Student: The target is a PaaI family thioesterase from Phenylobacterium sp.

Target sequence: MSDGEDQRPEPPVGFLEAPNRGPFMLHNGPMFQNLDNPAAPRQAFFALQRHANTMGLVHGGMLSAFMDTVLAQAVQKVTLRAGVTVHLSVDYLDAARPDHWVIGEGRVTRETRDVVFAEGDAWCGDRHVARATGLFKMMRRRPLDDAVTP

Starting binder: GKALRIVIEFNGKKAVIYSEKALDKFLKKMEEEAEKMKPGDVVTVNYFIEKAGDDDEEYLNNPEPVPADPEKVSEIEKKILEIVRKAKERAR

Predicted starting complex, target first:
Amino acid sequence: MSDGEDQRPEPPVGFLEAPNRGPFMLHNGPMFQNLDNPAAPRQAFFALQRHANTMGLVHGGMLSAFMDTVLAQAVQKVTLRAGVTVHLSVDYLDAARPDHWVIGEGRVTRETRDVVFAEGDAWCGDRHVARATGLFKMMRRRPLDDAVTP
Amino acid sequence: GKALRIVIEFNGKKAVIYSEKALDKFLKKMEEEAEKMKPGDVVTVNYFIEKAGDDDEEYLNNPEPVPADPEKVSEIEKKILEIVRKAKERAR
Repeated sequence: MSDGEDQRPEPPVGFLEAPNRGPFMLHNGPMFQNLDNPAAPRQAFFALQRHANTMGLVHGGMLSAFMDTVLAQAVQKVTLRAGVTVHLSVDYLDAARPDHWVIGEGRVTRETRDVVFAEGDAWCGDRHVARATGLFKMMRRRPLDDAVTP
Repeated sequence: GKALRIVIEFNGKKAVIYSEKALDKFLKKMEEEAEKMKPGDVVTVNYFIEKAGDDDEEYLNNPEPVPADPEKVSEIEKKILEIVRKAKERAR
């Protein structure tokens, strides 16, 4: 179950473990979040061997899933609404490696009534490893019956 | 809306919260449960915080609604997550 979780170091200062956001993020997490700046919220995960591709680097698909979550959080913080991703573009600028924290930051760039534009970046140590842009369609208010499960 | 709807589920106990008083009461109950956690216990949390709908009569009937302010939202989330962190530490 716990693939190296006993070896995970403390999260970066100011980060707290994020709540359960569904089976995909639970399987690939835990995720951590820093909520000090709601206009540019941050998330982090500790990269493990299970996140790696055949070259031993963090898989591009994992970075894309991470950036999706980072941007979605920024959208939720600004709008206080749930949304769904309708477009995500990720540039993989440098390698991220296992046994390192990967930190992402997102921000809203444009809000309309039903569509929100966001962008974000991720770092592994001092290296800028990813840049993303995204387009989110805002949902109607979440039904109470579905409120506590992904 | 100008106010929040806060939904928290902690260890199977769910609350839908529209007021500061109800929020404080539920957070206190979470803290009390966290203090009782034992090694091997499972800790679960999920929550969402969103603007209350214009037709949510519940917040209109409360004298102290929770304001829909990003800094307030961040403060609430930090409180929830810190309680969860302490609970997980005791359950470890």

Tutor: All structures and binding effects here are computed, not measured.

Student: Would Ile49Arg, Glu77Arg and Glu82Lys together be worth keeping?

Tutor: No, predicted binding falls sharply, with no reliable pose. In the starting binder, Ile49 hydrogen-bonds through its backbone to target Gln76, Glu77 pairs with target Lys77, and Glu82 grazes target Leu16. The added positive charge may be unwelcome, but the swaps' effects cannot be separated.

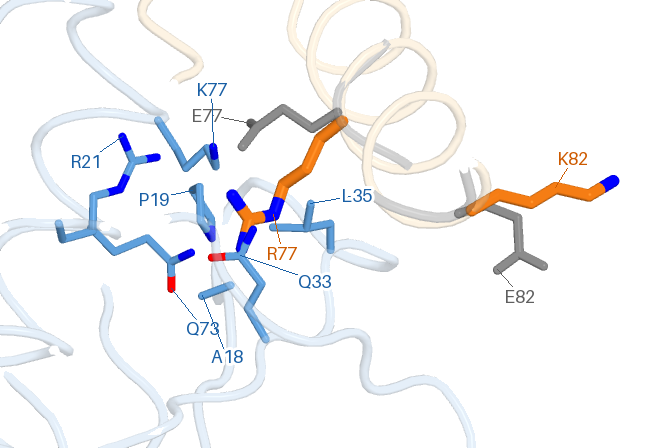
Glu77Arg and Glu82Lys are overlaid on the earlier pose near target Leu35 and Lys77, with old side chains gray, new ones orange and target residues blue. These views use one predicted model apiece and draw its polar contacts as dashes; some don't hold up in repeat predictions, and the text doesn't count them.

Student: What is the expected outcome of Glu50Asp, Asp56Gly and Leu81Phe?

Tutor: Probably much weaker binding, with no dependable pose. Glycine cannot keep Asp56's salt bridge to target Arg141, and aspartate shortens Glu50, which rests on that arginine. Phenylalanine might also crowd target Leu16 and Gln33.

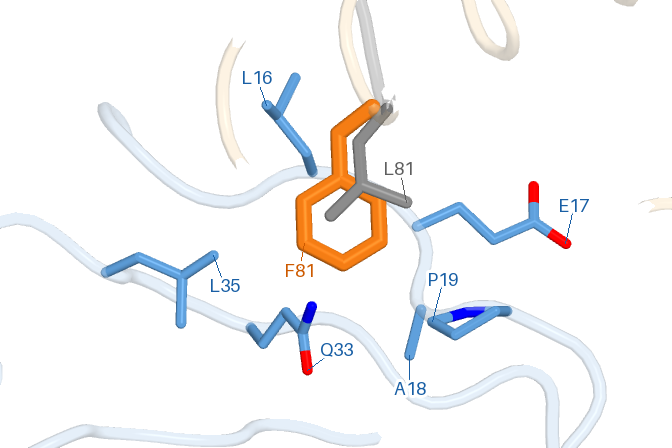
Leu81Phe is overlaid on the earlier pose near target Leu16 and Gln33.

Student: Would Glu77Arg alone tighten or loosen the grip?

Tutor: Loosen it greatly, in the prediction, leaving the pose uncertain. Glu77, on the binder's third helix, lies against target Leu35 and forms a salt bridge with target Lys77. Arginine presumably turns attraction into repulsion, which could suffice to explain the first trial.

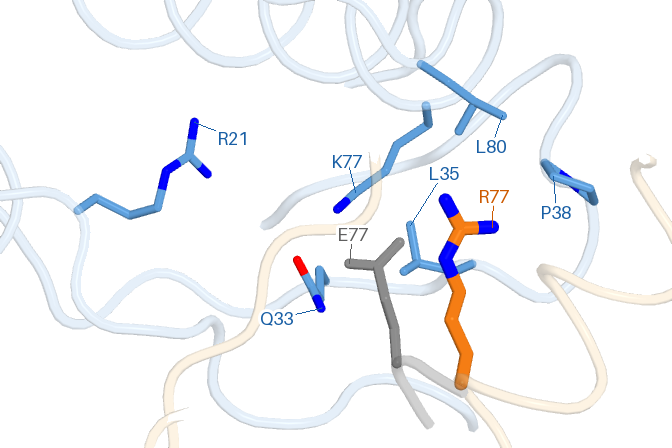
Glu77Arg is shown near target Leu35 and Lys77.

Student: Are Lys14Pro, Asn46Asp and Leu81Asn worth adopting?

Tutor: No, computed binding declines. Asp46 turns a hydrogen bond to target Arg21 into a salt bridge, but Pro14 gives up packing on target Val148, and polar Asn81 loses target Leu16. The third helix also sheds contacts with target Leu35. Lost packing may outweigh the new charge pair.

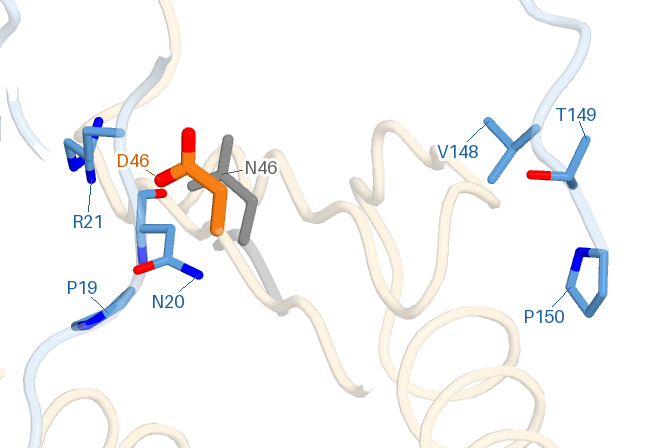
Asn46Asp is shown near target Asn20 and Arg21.

Student: What should I expect from Pro65Ala?

Tutor: Probably unchanged binding. Neither residue makes steady target contact from this binder loop, so the starting design remains the incumbent.

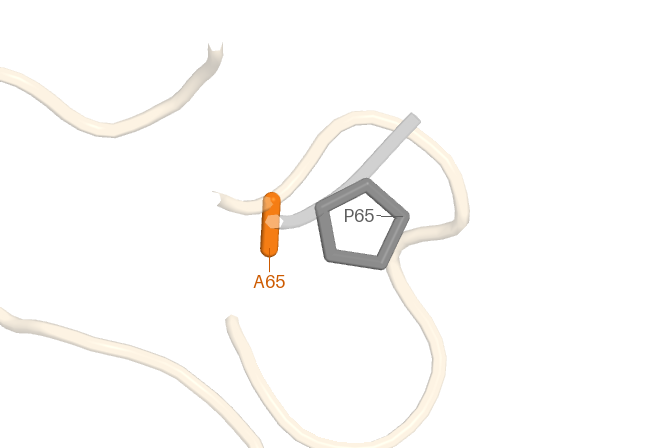
Pro65Ala is shown with no target residue close enough to draw.

Student: How would Leu4Glu, Glu50Ser and Leu81Glu affect the grip?

Tutor: They are predicted to loosen it severely, and no pose is trustworthy. Leu4 only brushes target Leu80, while Glu50 rests on target Arg141 and Leu81 on target Leu16 and Gln33. Burying charge at binder position 81 could be costly, though this trial does not isolate it.

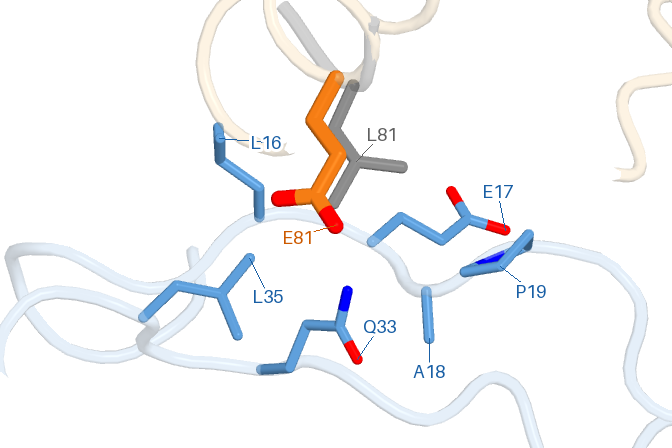
Leu81Glu is overlaid on the earlier pose near target Leu16 and Gln33.

Student: Would Lys88Asn be worth keeping?

Tutor: No, modelled binding declines. Shorter, neutral asparagine loses the salt bridge to target Glu17, and the binder's third strand drops hydrogen bonds to target Asn20 and Arg21. The lysine may help anchor that whole target loop.

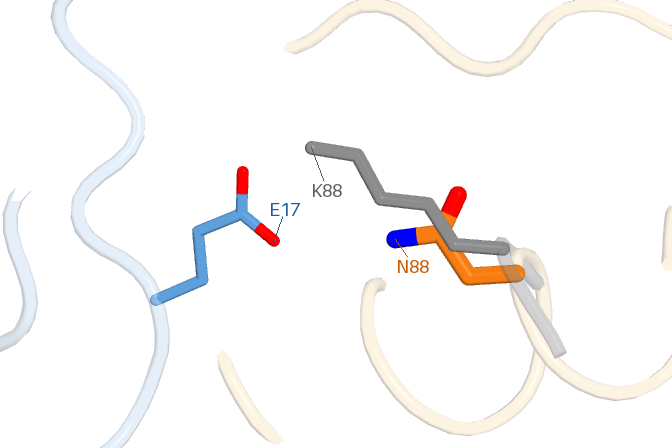
Lys88Asn is shown near target Glu17.

Student: What is expected from Phe48Asp, Pro65Ala and Ser74Ala?

Tutor: Probably improved binding, making this the incumbent. Ala74 trades a hydrogen bond to target Leu35's backbone for nonpolar packing on target Pro38. Asp48 loses phenylalanine's contact with target Arg142, and Ala65 stays clear. Binder Pro70 gains target Leu80 and binder Glu77 bonds to target Gln33, though hydrogen bonds to target Asn20 and Arg21 go. Pro65Ala did little alone, so the other swaps are likelier contributors.

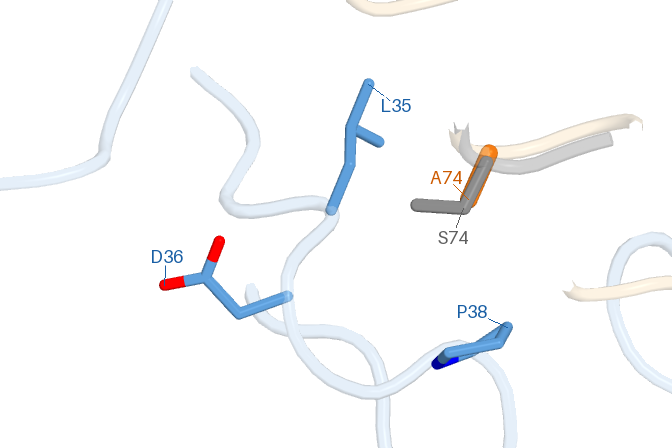
Ser74Ala is shown near target Leu35 and Pro38.

Student: Would Glu82Leu tighten or loosen the grip?

Tutor: Tighten it, by prediction, so it joins the incumbent. Glutamate hardly reaches target Leu16, whereas leucine packs against it, and binder Arg85 now does too. Covering that greasy side chain plausibly explains the gain.

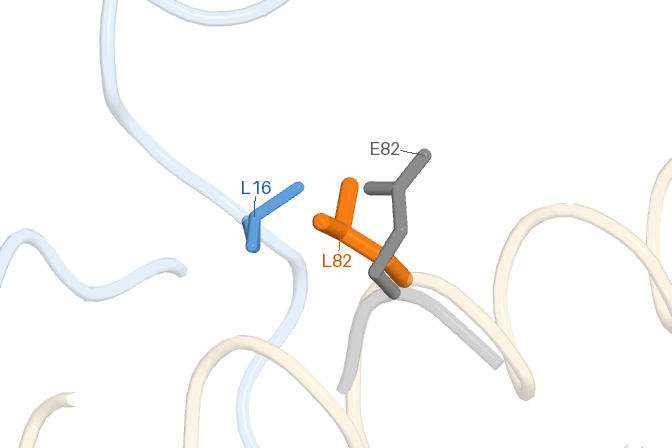
Glu82Leu is shown beside target Leu16.

Student: Is Gly53Ser worth adopting?

Tutor: Not especially; predicted binding barely changes. This loop glycine only skims target Arg141, and serine finds no lasting contact. The incumbent stands.

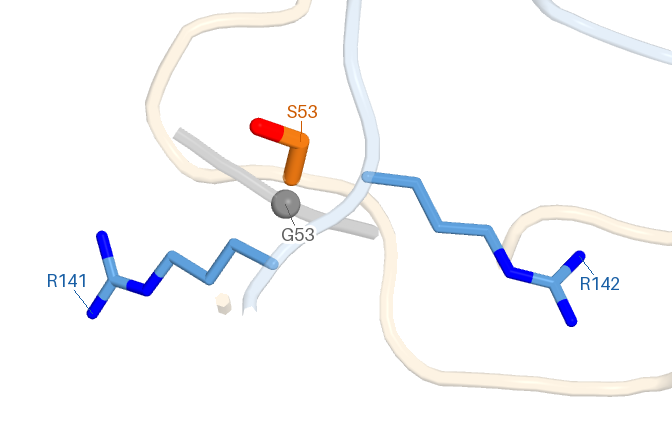
Gly53Ser is shown near target Arg141 and Arg142.

Student: What is the expected outcome of Asp48Glu?

Tutor: Probably unchanged binding. In the current incumbent's model, Asp48 pairs with target Arg21, while the longer glutamate pairs with target Arg142. That looks like an even exchange, and aspartate stays.

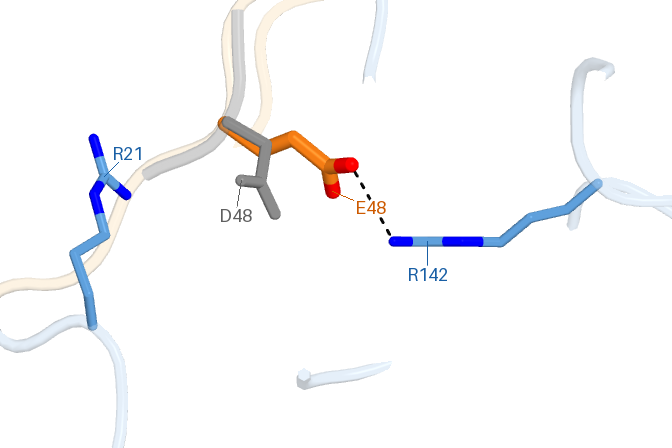
Asp48Glu is shown with target Arg21 and Arg142.

Student: What would Val16His, Asp55Ile and Pro70Leu do to the grip?

Tutor: Loosen it, the prediction says. Yet His16 gains packing on target Leu144, Ile55 gains target Pro143, and Leu70 keeps target Pro38 while exchanging target Leu80 for Ala39 and Lys77. The contacts do not readily explain the decline.

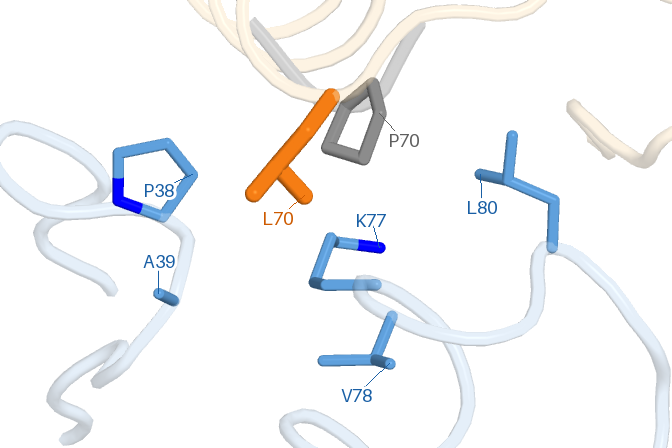
Pro70Leu is shown near target Pro38, Ala39, Lys77 and Leu80.

Student: Would Tyr47Leu with Gly53Ser be worth keeping?

Tutor: Yes, predicted binding improves, and both enter the incumbent. Leu47, on the third strand, keeps tyrosine's packing on target Pro19 but loses hydrogen bonds to target Arg21 and Gln33. Ser53 now hydrogen-bonds to target Arg141, binder Val45 regains its backbone bond to target Asn20, and binder Ala74 meets target Leu35. Serine alone did little, so the smaller leucine may let the surfaces settle together, though it is never tried alone.

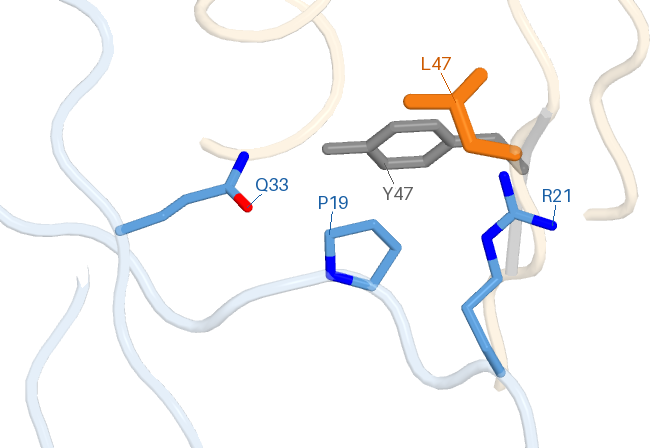
Tyr47Leu is shown near target Pro19, Arg21 and Gln33.

Student: What should I expect from Ser53Gly and Glu71Ala?

Tutor: Probably similar binding, so the incumbent stays. The hydrogen bond to target Arg141 disappears, Ala71 retains little of glutamate's contact with target Pro38, and binder Pro70 leaves target Leu80. These contacts seem dispensable.

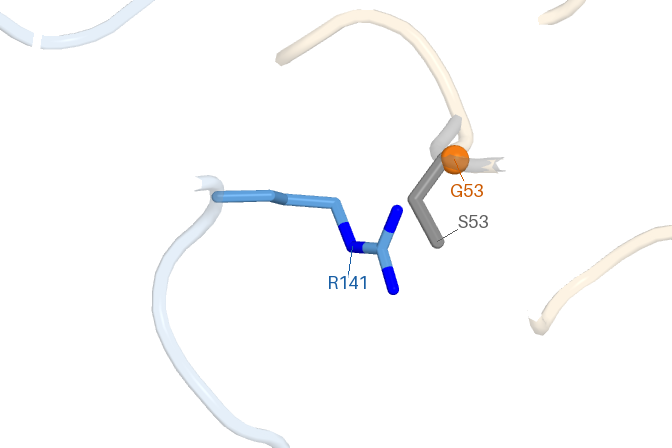
Ser53Gly is shown near target Arg141.

Student: Would Ser53Trp and Ala68Phe tighten or loosen the grip?

Tutor: Loosen it markedly, in the model. Trp53 lies against target Arg141 without serine's hydrogen bond, and Phe68 builds a faint contact with target Leu80 into packing. However, binder Asp56 loses its salt bridge to that arginine, and binder Arg5 leaves target Leu144. The bulky rings may displace their neighbours.

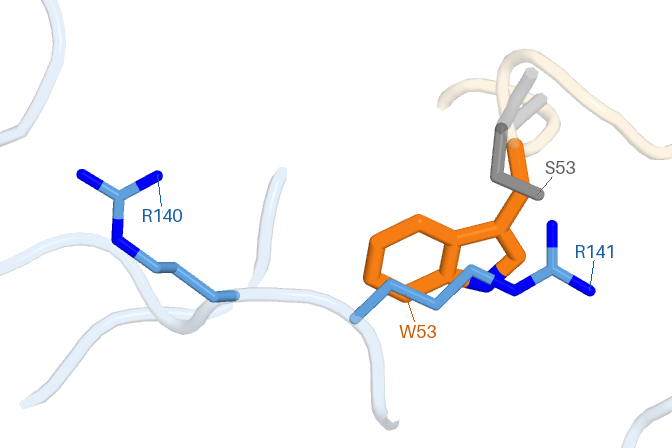
Ser53Trp is shown near target Arg140 and Arg141.

Student: Are Asp48Asn and Ser53Gly worth adopting?

Tutor: Not especially; computed binding hardly moves. Asp48's salt bridge, now to target Arg142, is lost, along with Ser53's bond to target Arg141 and binder Arg5's packing on target Leu144. Exposed polar pairs may add little because water competes for them.

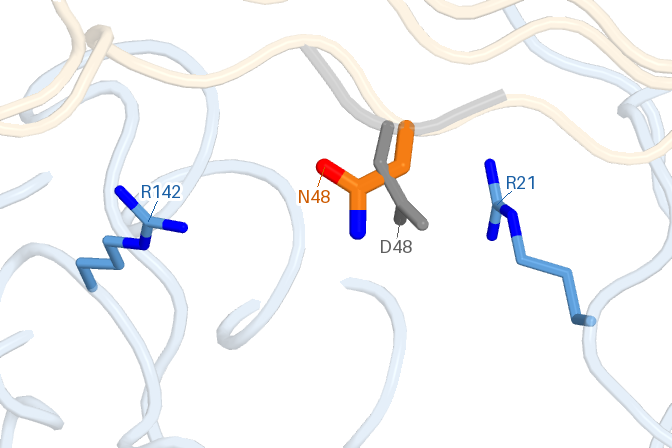
Asp48Asn is shown near target Arg21 and Arg142.

Student: What is the expected outcome of Ile49Phe?

Tutor: Probably unchanged binding, so isoleucine stays. The hydrogen bond to target Gln76 survives, presumably because it uses the binder's backbone. Some packing on target Leu35, Leu80 and Leu144 slips elsewhere, with little apparent cost.

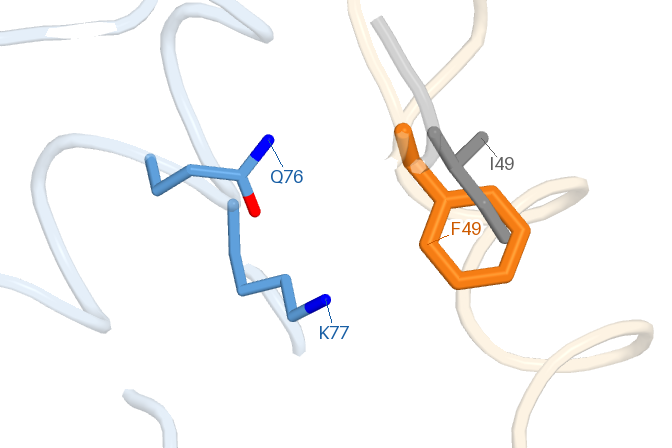
Ile49Phe is shown near target Gln76 and Lys77.

Student: Which design comes out best overall?

Tutor: The incumbent carrying Tyr47Leu, Phe48Asp, Gly53Ser, Pro65Ala, Ser74Ala and Glu82Leu. It has a confidently modelled interface and far better predicted binding than the start.

Final binder: GKALRIVIEFNGKKAVIYSEKALDKFLKKMEEEAEKMKPGDVVTVNLDIEKASDDDEEYLNNPEAVPADPEKVAEIEKKILLIVRKAKERAR

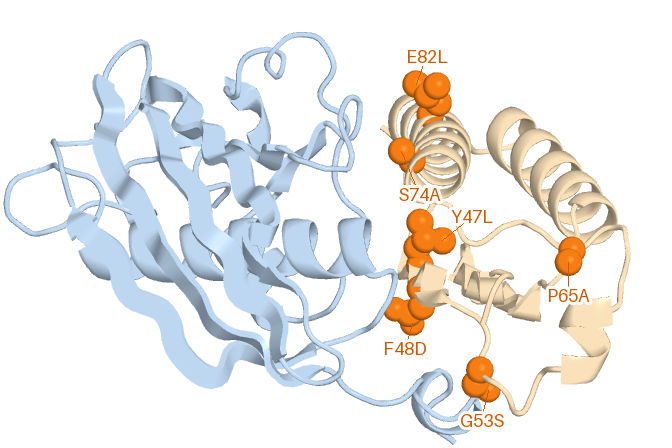
The final complex shows the target in pale blue, the binder in pale orange and the changed side chains as orange spheres.

Student: What does this target want from a binder?

Tutor: The predictions favor a third helix with nonpolar side chains between complementary charges. Binder Ala74 meets target Leu35 and Pro38, while binder Leu81 and Leu82 cover target Leu16. Binder Glu77 pairs with target Lys77, and binder Lys88 with target Glu17. Single swaps give the clearest support for an acid at 77, leucine at 82 and lysine at 88.

On the third strand, they favor Leu47 against target Pro19, with binder Val45, Ile49 and Lys51 offering backbone hydrogen bonds to target Asn20, Gln76 and Leu80. Binder positions 48, 49 and 65 tolerate some variation, and 53 accepts glycine or serine.

They argue against reversing the binder's charge at 77 or removing it at 88. More tentatively, because those swaps come in groups, they disfavor replacing Leu81, losing Asp56's pairing with target Arg141, or putting bulky rings at binder positions 53 and 68.